# Shaping an antibody against an archaeal VapC toxin

Our target was an archaeal VapC family toxin from a type II toxin-antitoxin system: MSCWVRSAFLRSLSLRGCSGMSRVNFVLDTSVFIEHIVENAPFRSKAEELLRRGMRRETSVFVIPQVLSETLYVSSRIYRFAGVEEFNEKALEYVMWIAESFNVYDPVSLYVNAGELRKRLGIALTDCYVIASAEALGAKAVFARPEKEMLRVMGSVRDVVLFLAET

We began with these antibody heavy-chain and light-chain variable domains: VH: QVQLVESGGGLVQPGRSLRLSCAASGFDYIELFDHWVRQVPGKGLEWVSGISYDGNLKVYADFVKGRFTIARDNAKNSLFLQMNSLRAEDTALYYCAKPIVIRDSDFIFEFVWGQGTTVTVSS VL: AIQMTQSPSSLSASVGDRVTITCRTSQTADNDLNWYQQKPGKAPKLLIYDASKLHSGVPSRFSGSGYGTDFTLTISSLQPEDFATYFCQQLGSGPRAFGQGTKVEIK

Folding the sequences together gives this model.
Amino acid sequence: MSCWVRSAFLRSLSLRGCSGMSRVNFVLDTSVFIEHIVENAPFRSKAEELLRRGMRRETSVFVIPQVLSETLYVSSRIYRFAGVEEFNEKALEYVMWIAESFNVYDPVSLYVNAGELRKRLGIALTDCYVIASAEALGAKAVFARPEKEMLRVMGSVRDVVLFLAET
Amino acid sequence: QVQLVESGGGLVQPGRSLRLSCAASGFDYIELFDHWVRQVPGKGLEWVSGISYDGNLKVYADFVKGRFTIARDNAKNSLFLQMNSLRAEDTALYYCAKPIVIRDSDFIFEFVWGQGTTVTVSS
Amino acid sequence: AIQMTQSPSSLSASVGDRVTITCRTSQTADNDLNWYQQKPGKAPKLLIYDASKLHSGVPSRFSGSGYGTDFTLTISSLQPEDFATYFCQQLGSGPRAFGQGTKVEIK
């Protein structure tokens, strides 16, 4: 079989390159983009493959405006820490590339749904936006790794989240 | 939990050399640009040198240029400072400091510091 | 080269006093400014990051403010464990800059 996915969950939903199979859509958290831009990031190769497949339209990759804004802020500071002189310009170029390459998702219902998730789960609002977007799109919310807050609520979100660390 | 351990300090005569080491352990983090910082007792912190993760960009404070060399060995998670032609004014506590990004909901930018290693240069 | 100036260089205060330390930088730091506490023989300990945010485990009597070139660390009611030296640090792409320190001593 030419379609192979290592994640048990991904294997149950879709197979790469198989005609007529349901495709898994992805909503990417800021942490995925940060793994992509740092040469020594532990999950960089997984982030790169995910982004490459989205660019080739083998999967549908979504990004929300809140993640675009957060990615600009965080990547600009990372470039500054890494010694890049035009660090903010480099960060802006990267965020514009994301916005041009993938699907920007921003319906009004997202704001309500993310707020309700914040109230129910008590995790960071941006993470709530990513998860709420994934639920609405029938997609997976992709993060680099489960952090302390996410681990606390894993029982509530496990069927919608994916972690690069676990692929 | 991140730990940094400096070593290689000691008492040496002016004109001699020392090699400081800093071993990093205990975390999975984004590594960006590592530093040596020194502190004369009772005085402020002085930045000494820095090196990029790939080792291709090395920068030095003017007061050590030509005498000190920074290096890293990423396979061993180690940072080094070769100190040649030591002078009495190089007497200080030497720290390694590593910037990290804590990937929590806020993406915290923090420097992790070791406990320091003492260099004393005297006759 | 970035120059960082703390004021005052030292101060004497009593338990319960409000203490204010300022830091001025020759280049804008936006909000990329940290405050550290250092006790003799110990490495610096992070108190405030991003000019105003408390690091985990830091008591709420500590606060920071400022943006750009002028920054302030405030201790609202000084405690016995707060007698230490305080440093500001500007985060940047070039050589890192530190303030010269402010020593807070018991009166």

The site on the toxin was largely helical. It offered hydrophobic side chains such as Ile34, Val74, Ile78 and Phe81, the basic Arg77 and Arg80, a loop from Val38 to Pro42, and acidic residues including Asp29, Asp127, Glu147 and Glu149.

Every structure here was predicted, and every effect came from a model's assessment of the interface, not from measurement. Numbering is sequential along each chain and follows no antibody scheme.

## 1. Glutamate in place of heavy-chain Pro99

The glutamate variant's affinity was estimated to be far higher than that of the starting design. The start could not be placed on the toxin with confidence, so we had no earlier contacts to compare. The glutamate, in CDR-H3, only grazed target Phe81, which hardly explained the gain. Perhaps removing proline freed the loop's backbone to take a more suitable shape. The substitution was kept.

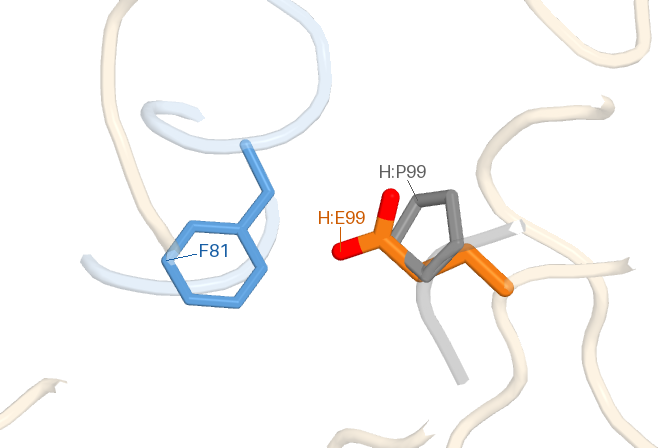
Glutamate in place of heavy-chain Pro99 near target Phe81, with the old side chain gray, the new one orange and the target blue. Only one of the repeated predictions is pictured each time, with dashes for its possible hydrogen bonds; some don't hold up in repeat predictions, and the text doesn't count them.

## 2. Glutamate in place of light-chain Asp32

With this substitution, the antibody was predicted to bind about as well as the best design so far. Both acids formed salt bridges from CDR-L1 to target Arg77 and Arg80, though the longer one leaned on target Arg77 instead of Phe81. The preserved charge pairing probably mattered more than length. Aspartate stayed.

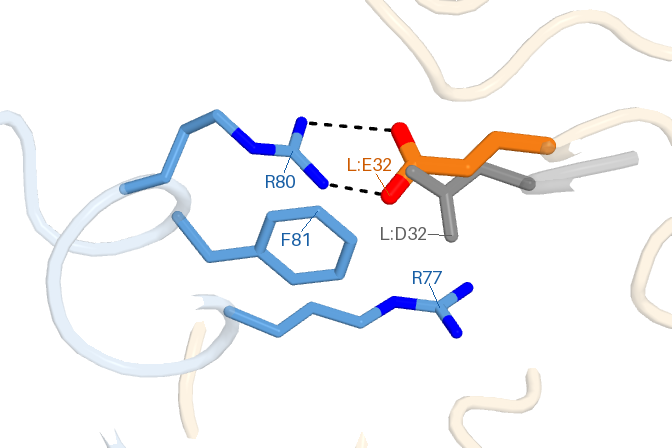
Glutamate in place of light-chain Asp32, with target Arg77, Arg80 and Phe81.

## 3. Proline in place of heavy-chain Ile30

With proline in CDR-H1, the modelled interface was plausibly more stable. Either residue rested against target Val38 and Ala41. Next door, however, heavy-chain Glu31 now engaged target Asn40 more fully through hydrogen bonding and packing, while salt bridges to target Arg145 and Glu147 were lost elsewhere. Proline restricts the backbone, and may have held this loop in a useful shape. It was carried forward.

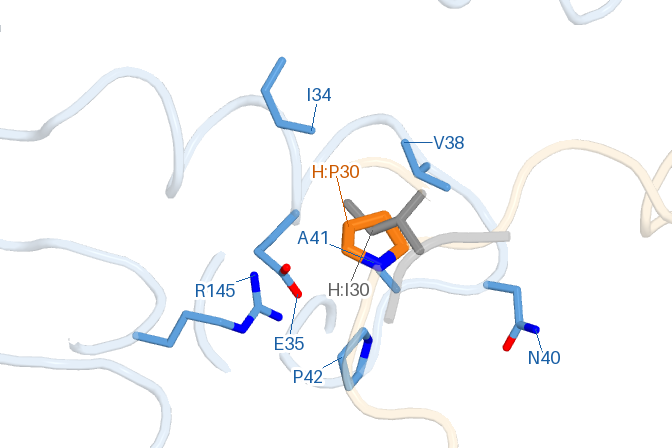
Proline in place of heavy-chain Ile30, with target Val38, Asn40, Ala41 and their neighbours.

## 4. Lysine in place of heavy-chain Arg103

When lysine went into this CDR-H3 position, predicted affinity rose. Arginine had formed salt bridges with target Asp29, Glu70 and Asp127. Lysine kept the aspartates and traded target Glu70 for Glu147, which arginine had only lain against. Its compact charged tip may have fitted this acidic cluster better. Lysine was kept.

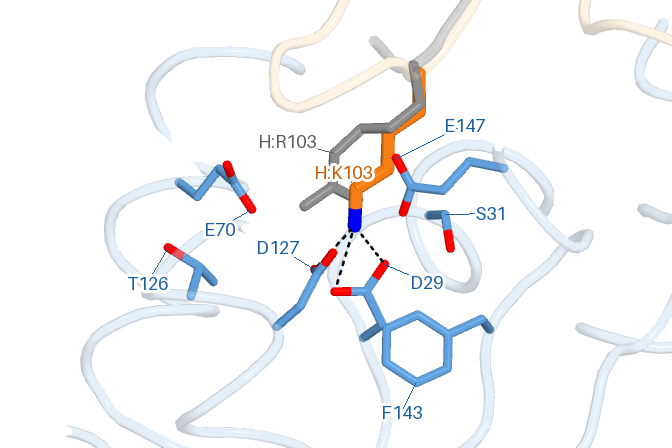
Lysine in place of heavy-chain Arg103, among target residues including Asp29, Glu70, Asp127 and Glu147.

## 5. Glycine in place of light-chain Ser93

This variant's estimated affinity was close to that of the best design so far. The CDR-L3 serine had only brushed target Arg80, Phe81 and Gly83. Glycine made a backbone-to-backbone hydrogen bond with target Arg80, and heavy-chain Phe27 settled against the target's Asn40 to Pro42 stretch. These extra contacts brought no clear benefit, and serine stayed.

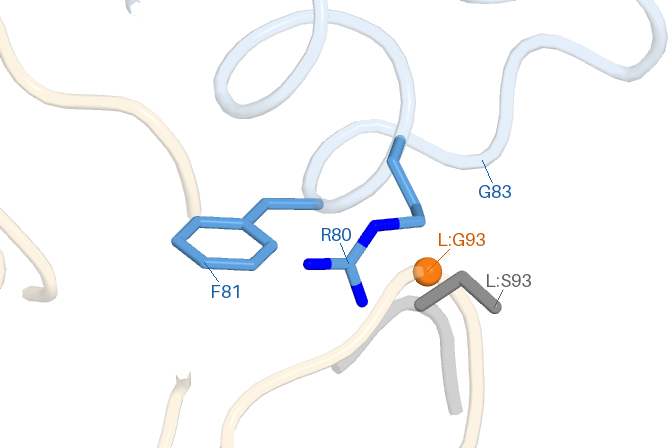
Glycine in place of light-chain Ser93, beside target Arg80, Phe81 and Gly83.

## 6. Glycine in place of heavy-chain Ser105

With glycine here in CDR-H3, the antibody was expected to bind better. Serine's hydrogen bond to target Glu149 gave way to one from the glycine backbone to target Glu147. Heavy-chain Asp104 gained a hydrogen bond to the backbone of target Lys148, and heavy-chain Phe27 met target Asn40 and Pro42, although heavy-chain Val101 left target Ile78. Glycine's flexibility may have let the loop sit more comfortably. It joined the design.

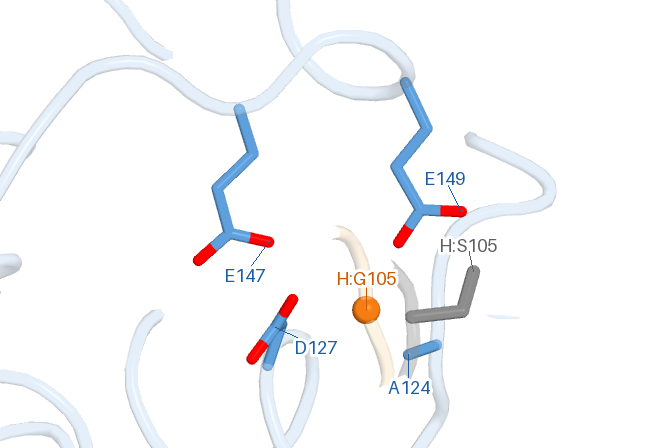
Glycine in place of heavy-chain Ser105, with target Ala124, Asp127, Glu147 and Glu149.

## 7. Serine in place of heavy-chain Asp54

After this substitution, the computed interface was plausibly as stable as before. The CDR-H2 aspartate had sat near target Glu39, like charge against like, whereas serine scarcely reached it. You might have expected a reward for removing that repulsion, but it apparently cost little to begin with. Aspartate remained.

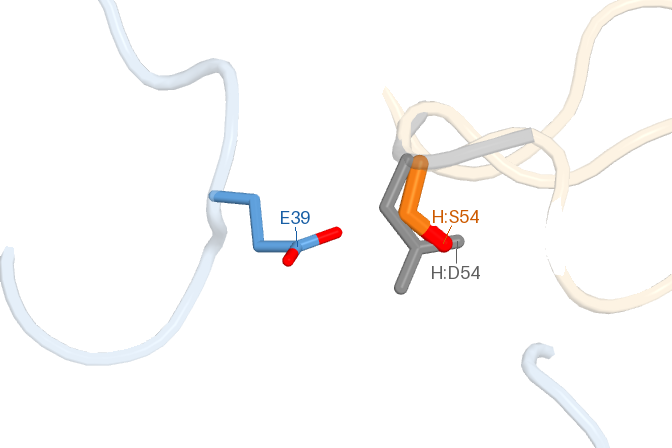
Serine in place of heavy-chain Asp54, near target Glu39.

## 8. Histidine in place of heavy-chain Asp104, tryptophan in place of heavy-chain Phe107, valine in place of light-chain Arg96

When these went in together, predicted affinity fell sharply. Histidine lost the aspartate's hydrogen bonds to the backbone of target Lys148 and Glu149. Valine lost the arginine's hydrogen bond to the backbone of target Phe81. Tryptophan touched the same target residues as phenylalanine: Thr30, Ser31, Ile34, Glu70 and Val74. Lost hydrogen bonds or the bulkier ring could have been responsible, but we could not separate them. None was kept.

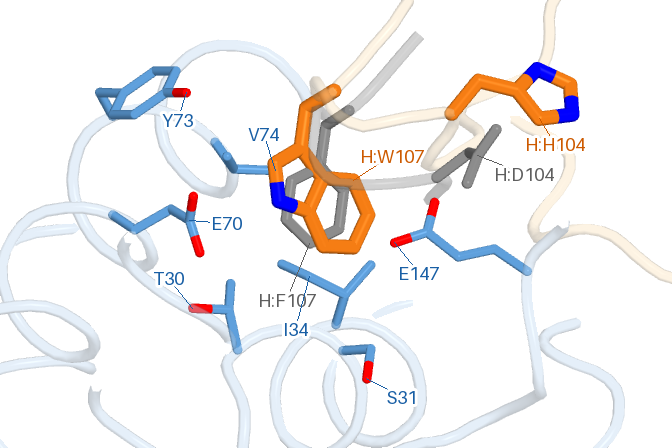
Tryptophan in place of heavy-chain Phe107 and histidine in place of heavy-chain Asp104, with target residues including Ile34, Glu70, Val74 and Glu147.

## 9. Glutamate in place of heavy-chain Asp104

The glutamate variant's affinity was estimated to be near that of the best design so far. Like aspartate, it lay against target Lys148 and hydrogen-bonded to its backbone. At target Glu149, it gave up both a hydrogen bond and an unfavourable approach of like charges, which may have balanced out. Aspartate was retained.

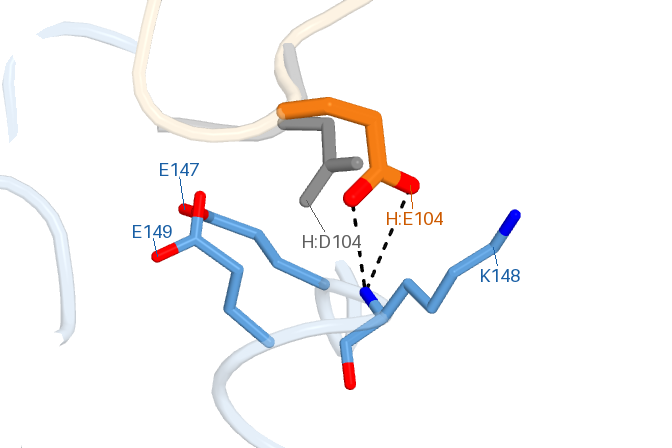
Glutamate in place of heavy-chain Asp104, beside target Glu147, Lys148 and Glu149.

## 10. Phenylalanine in place of light-chain Gly94

With phenylalanine in CDR-L3, the antibody was predicted to bind about equally well. Glycine had made no lasting contact, and the ring reached target Gly83. Meanwhile, the heavy chain's first loop lost packing against target Glu35, Asn40 and Pro42, while gaining some against Phe81. Gains and losses perhaps cancelled, and glycine stayed.

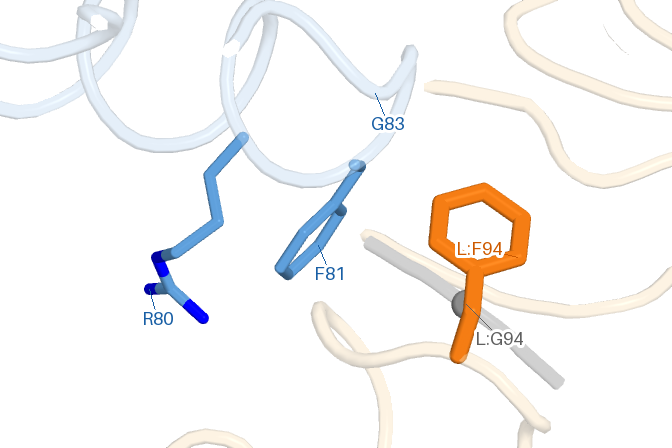
Phenylalanine in place of light-chain Gly94, with target Arg80, Phe81 and Gly83.

## 11. Threonine in place of heavy-chain Tyr53

With threonine, the modelled interface seemed about as stable as before. The CDR-H2 tyrosine had covered target Glu39 and Asn40, and the smaller residue reached only Asn40. That suggested the ring's extra reach contributed little. The substitution was not adopted.

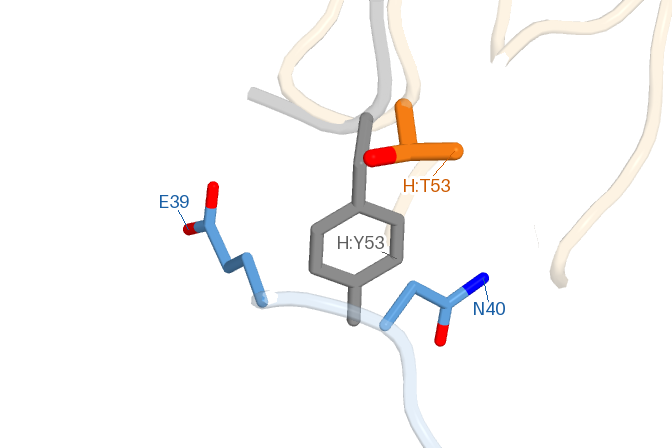
Threonine in place of heavy-chain Tyr53, next to target Glu39 and Asn40.

## 12. Tyrosine in place of heavy-chain Leu57

When tyrosine went into this CDR-H2 position, predicted affinity held. It lay against target Ala82 and Gly83, which leucine had merely skimmed. Such small residues probably offered a large ring little surface to bury. Leucine stayed.

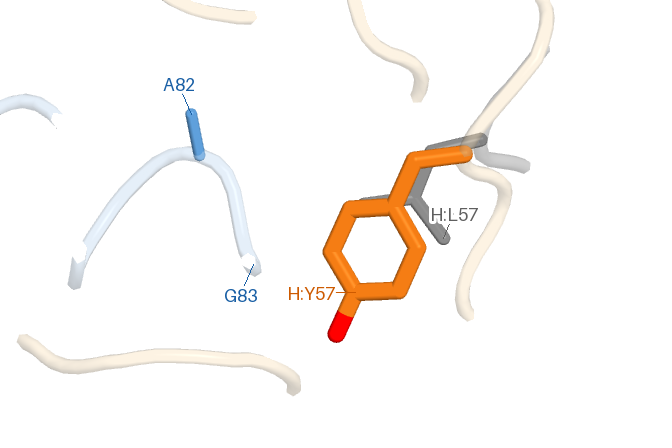
Tyrosine in place of heavy-chain Leu57, beside target Ala82 and Gly83.

## 13. Glutamate in place of heavy-chain Phe33, phenylalanine in place of heavy-chain Tyr53, methionine in place of heavy-chain Phe107

This variant's affinity was estimated to be lower than that of the best design so far. Glutamate gave up the ring's packing on target Ala82 and brought a charge near a nonpolar patch. Methionine kept target Ile34 and Val74 and added Ile78, but lost Thr30, Ser31 and Glu70. The new phenylalanine preserved the tyrosine's contacts. Elsewhere, heavy-chain Lys103 lost its salt bridge to target Glu147. The missing rings were plausible causes, though neither was tested alone. The set was discarded.

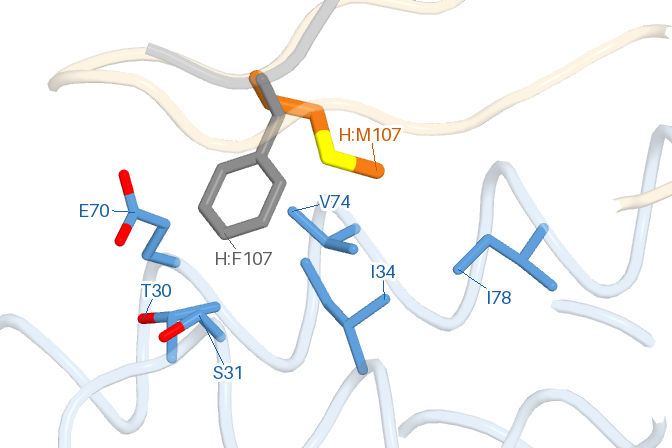
Methionine in place of heavy-chain Phe107, with target Thr30, Ser31, Ile34, Glu70, Val74 and Ile78.

## 14. Tryptophan in place of heavy-chain Asp28, isoleucine in place of heavy-chain Pro30, arginine in place of heavy-chain Gly105

With these substitutions, the antibody was expected to bind worse. Tryptophan kept the backbone hydrogen bond to target Arg145 and added packing there and on target Phe43. Isoleucine added target Ile34 to proline's contacts. Arginine formed a salt bridge with target Glu149, but approached the positive target Arg118 and lost glycine's hydrogen bond to target Glu147. Proline and glycine had each helped earlier, so disturbed loop shapes may have outweighed the new contacts. No single culprit was established, and the set was dropped.

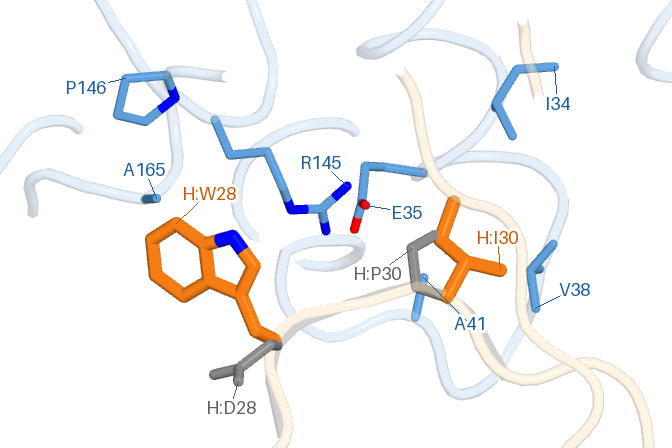
Isoleucine in place of heavy-chain Pro30 and tryptophan in place of heavy-chain Asp28, with target residues including Ile34, Val38, Ala41 and Arg145.

## 15. Isoleucine in place of heavy-chain Leu32, phenylalanine in place of heavy-chain Glu99, glutamate in place of light-chain Asp32

After these substitutions, the predicted interface was plausibly more stable. Isoleucine kept leucine's contact with target Ile78 and exchanged Val38 for Phe81 and Ala82. Phenylalanine pressed against target Phe81, which its predecessor had hardly reached. The light-chain glutamate preserved the salt bridges to target Arg77 and Arg80. Light-chain Gly92 gained a hydrogen bond to target Arg80, while light-chain Arg96 lost its bond to target Phe81.

The light-chain substitution had been neutral alone, so fuller hydrophobic packing around target Phe81 was a reasonable explanation, though no single substitution could claim the gain. All were kept.

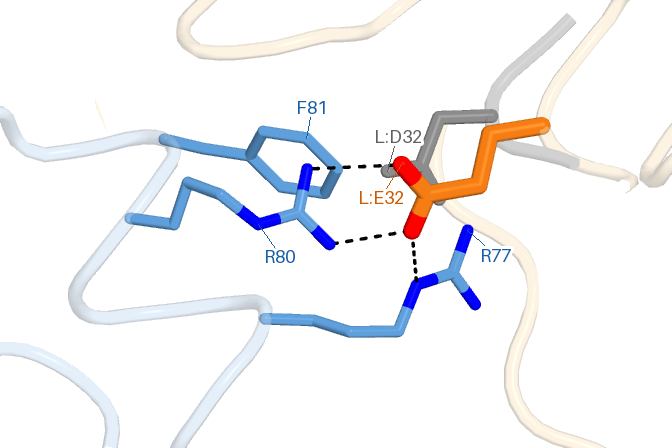
Glutamate in place of light-chain Asp32, alongside target Arg77, Arg80 and Phe81.

## What the predictions favoured

That last variant was the best overall, with predicted binding far better than at the start: VH: QVQLVESGGGLVQPGRSLRLSCAASGFDYPEIFDHWVRQVPGKGLEWVSGISYDGNLKVYADFVKGRFTIARDNAKNSLFLQMNSLRAEDTALYYCAKFIVIKDGDFIFEFVWGQGTTVTVSS VL: AIQMTQSPSSLSASVGDRVTITCRTSQTADNELNWYQQKPGKAPKLLIYDASKLHSGVPSRFSGSGYGTDFTLTISSLQPEDFATYFCQQLGSGPRAFGQGTKVEIK

It carried heavy-chain Pro30, Ile32, Phe99, Lys103 and Gly105 together with light-chain Glu32, and its interface was modelled with confidence.

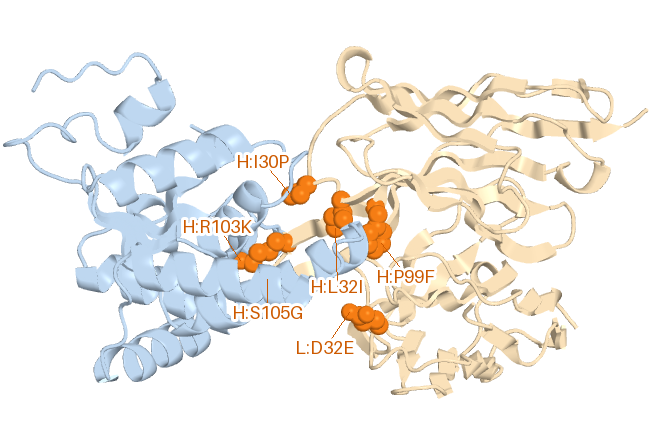
The final complex, with the target pale blue, the antibody pale orange and the side chains that differ from the start as orange spheres.

So what did this toxin want from a binder? The predictions favoured hydrophobic cover for its helical surface. Heavy-chain Ile32, Phe99 and Phe109 and light-chain Leu91 gathered around target Phe81, while heavy-chain Phe33 met target Ala82 and heavy-chain Phe107 covered target Ile34 and Val74.

They also favoured matched charges: lysine at heavy-chain 103 for target Asp29, Asp127 and Glu147, and either acid at light-chain 32 for target Arg77 and Arg80. Backbone character appeared to matter too, with proline preferred at heavy-chain 30 and glycine at heavy-chain 105, beside an acid at heavy-chain 104 that bonded to the target's backbone.

The clearest thing to avoid was proline at heavy-chain 99. Combinations that replaced heavy-chain Phe107, or removed the favoured proline and glycine, were also predicted to weaken binding, though the blame could not be assigned to one position. Larger rings near target Gly83 added contact without any clear predicted gain.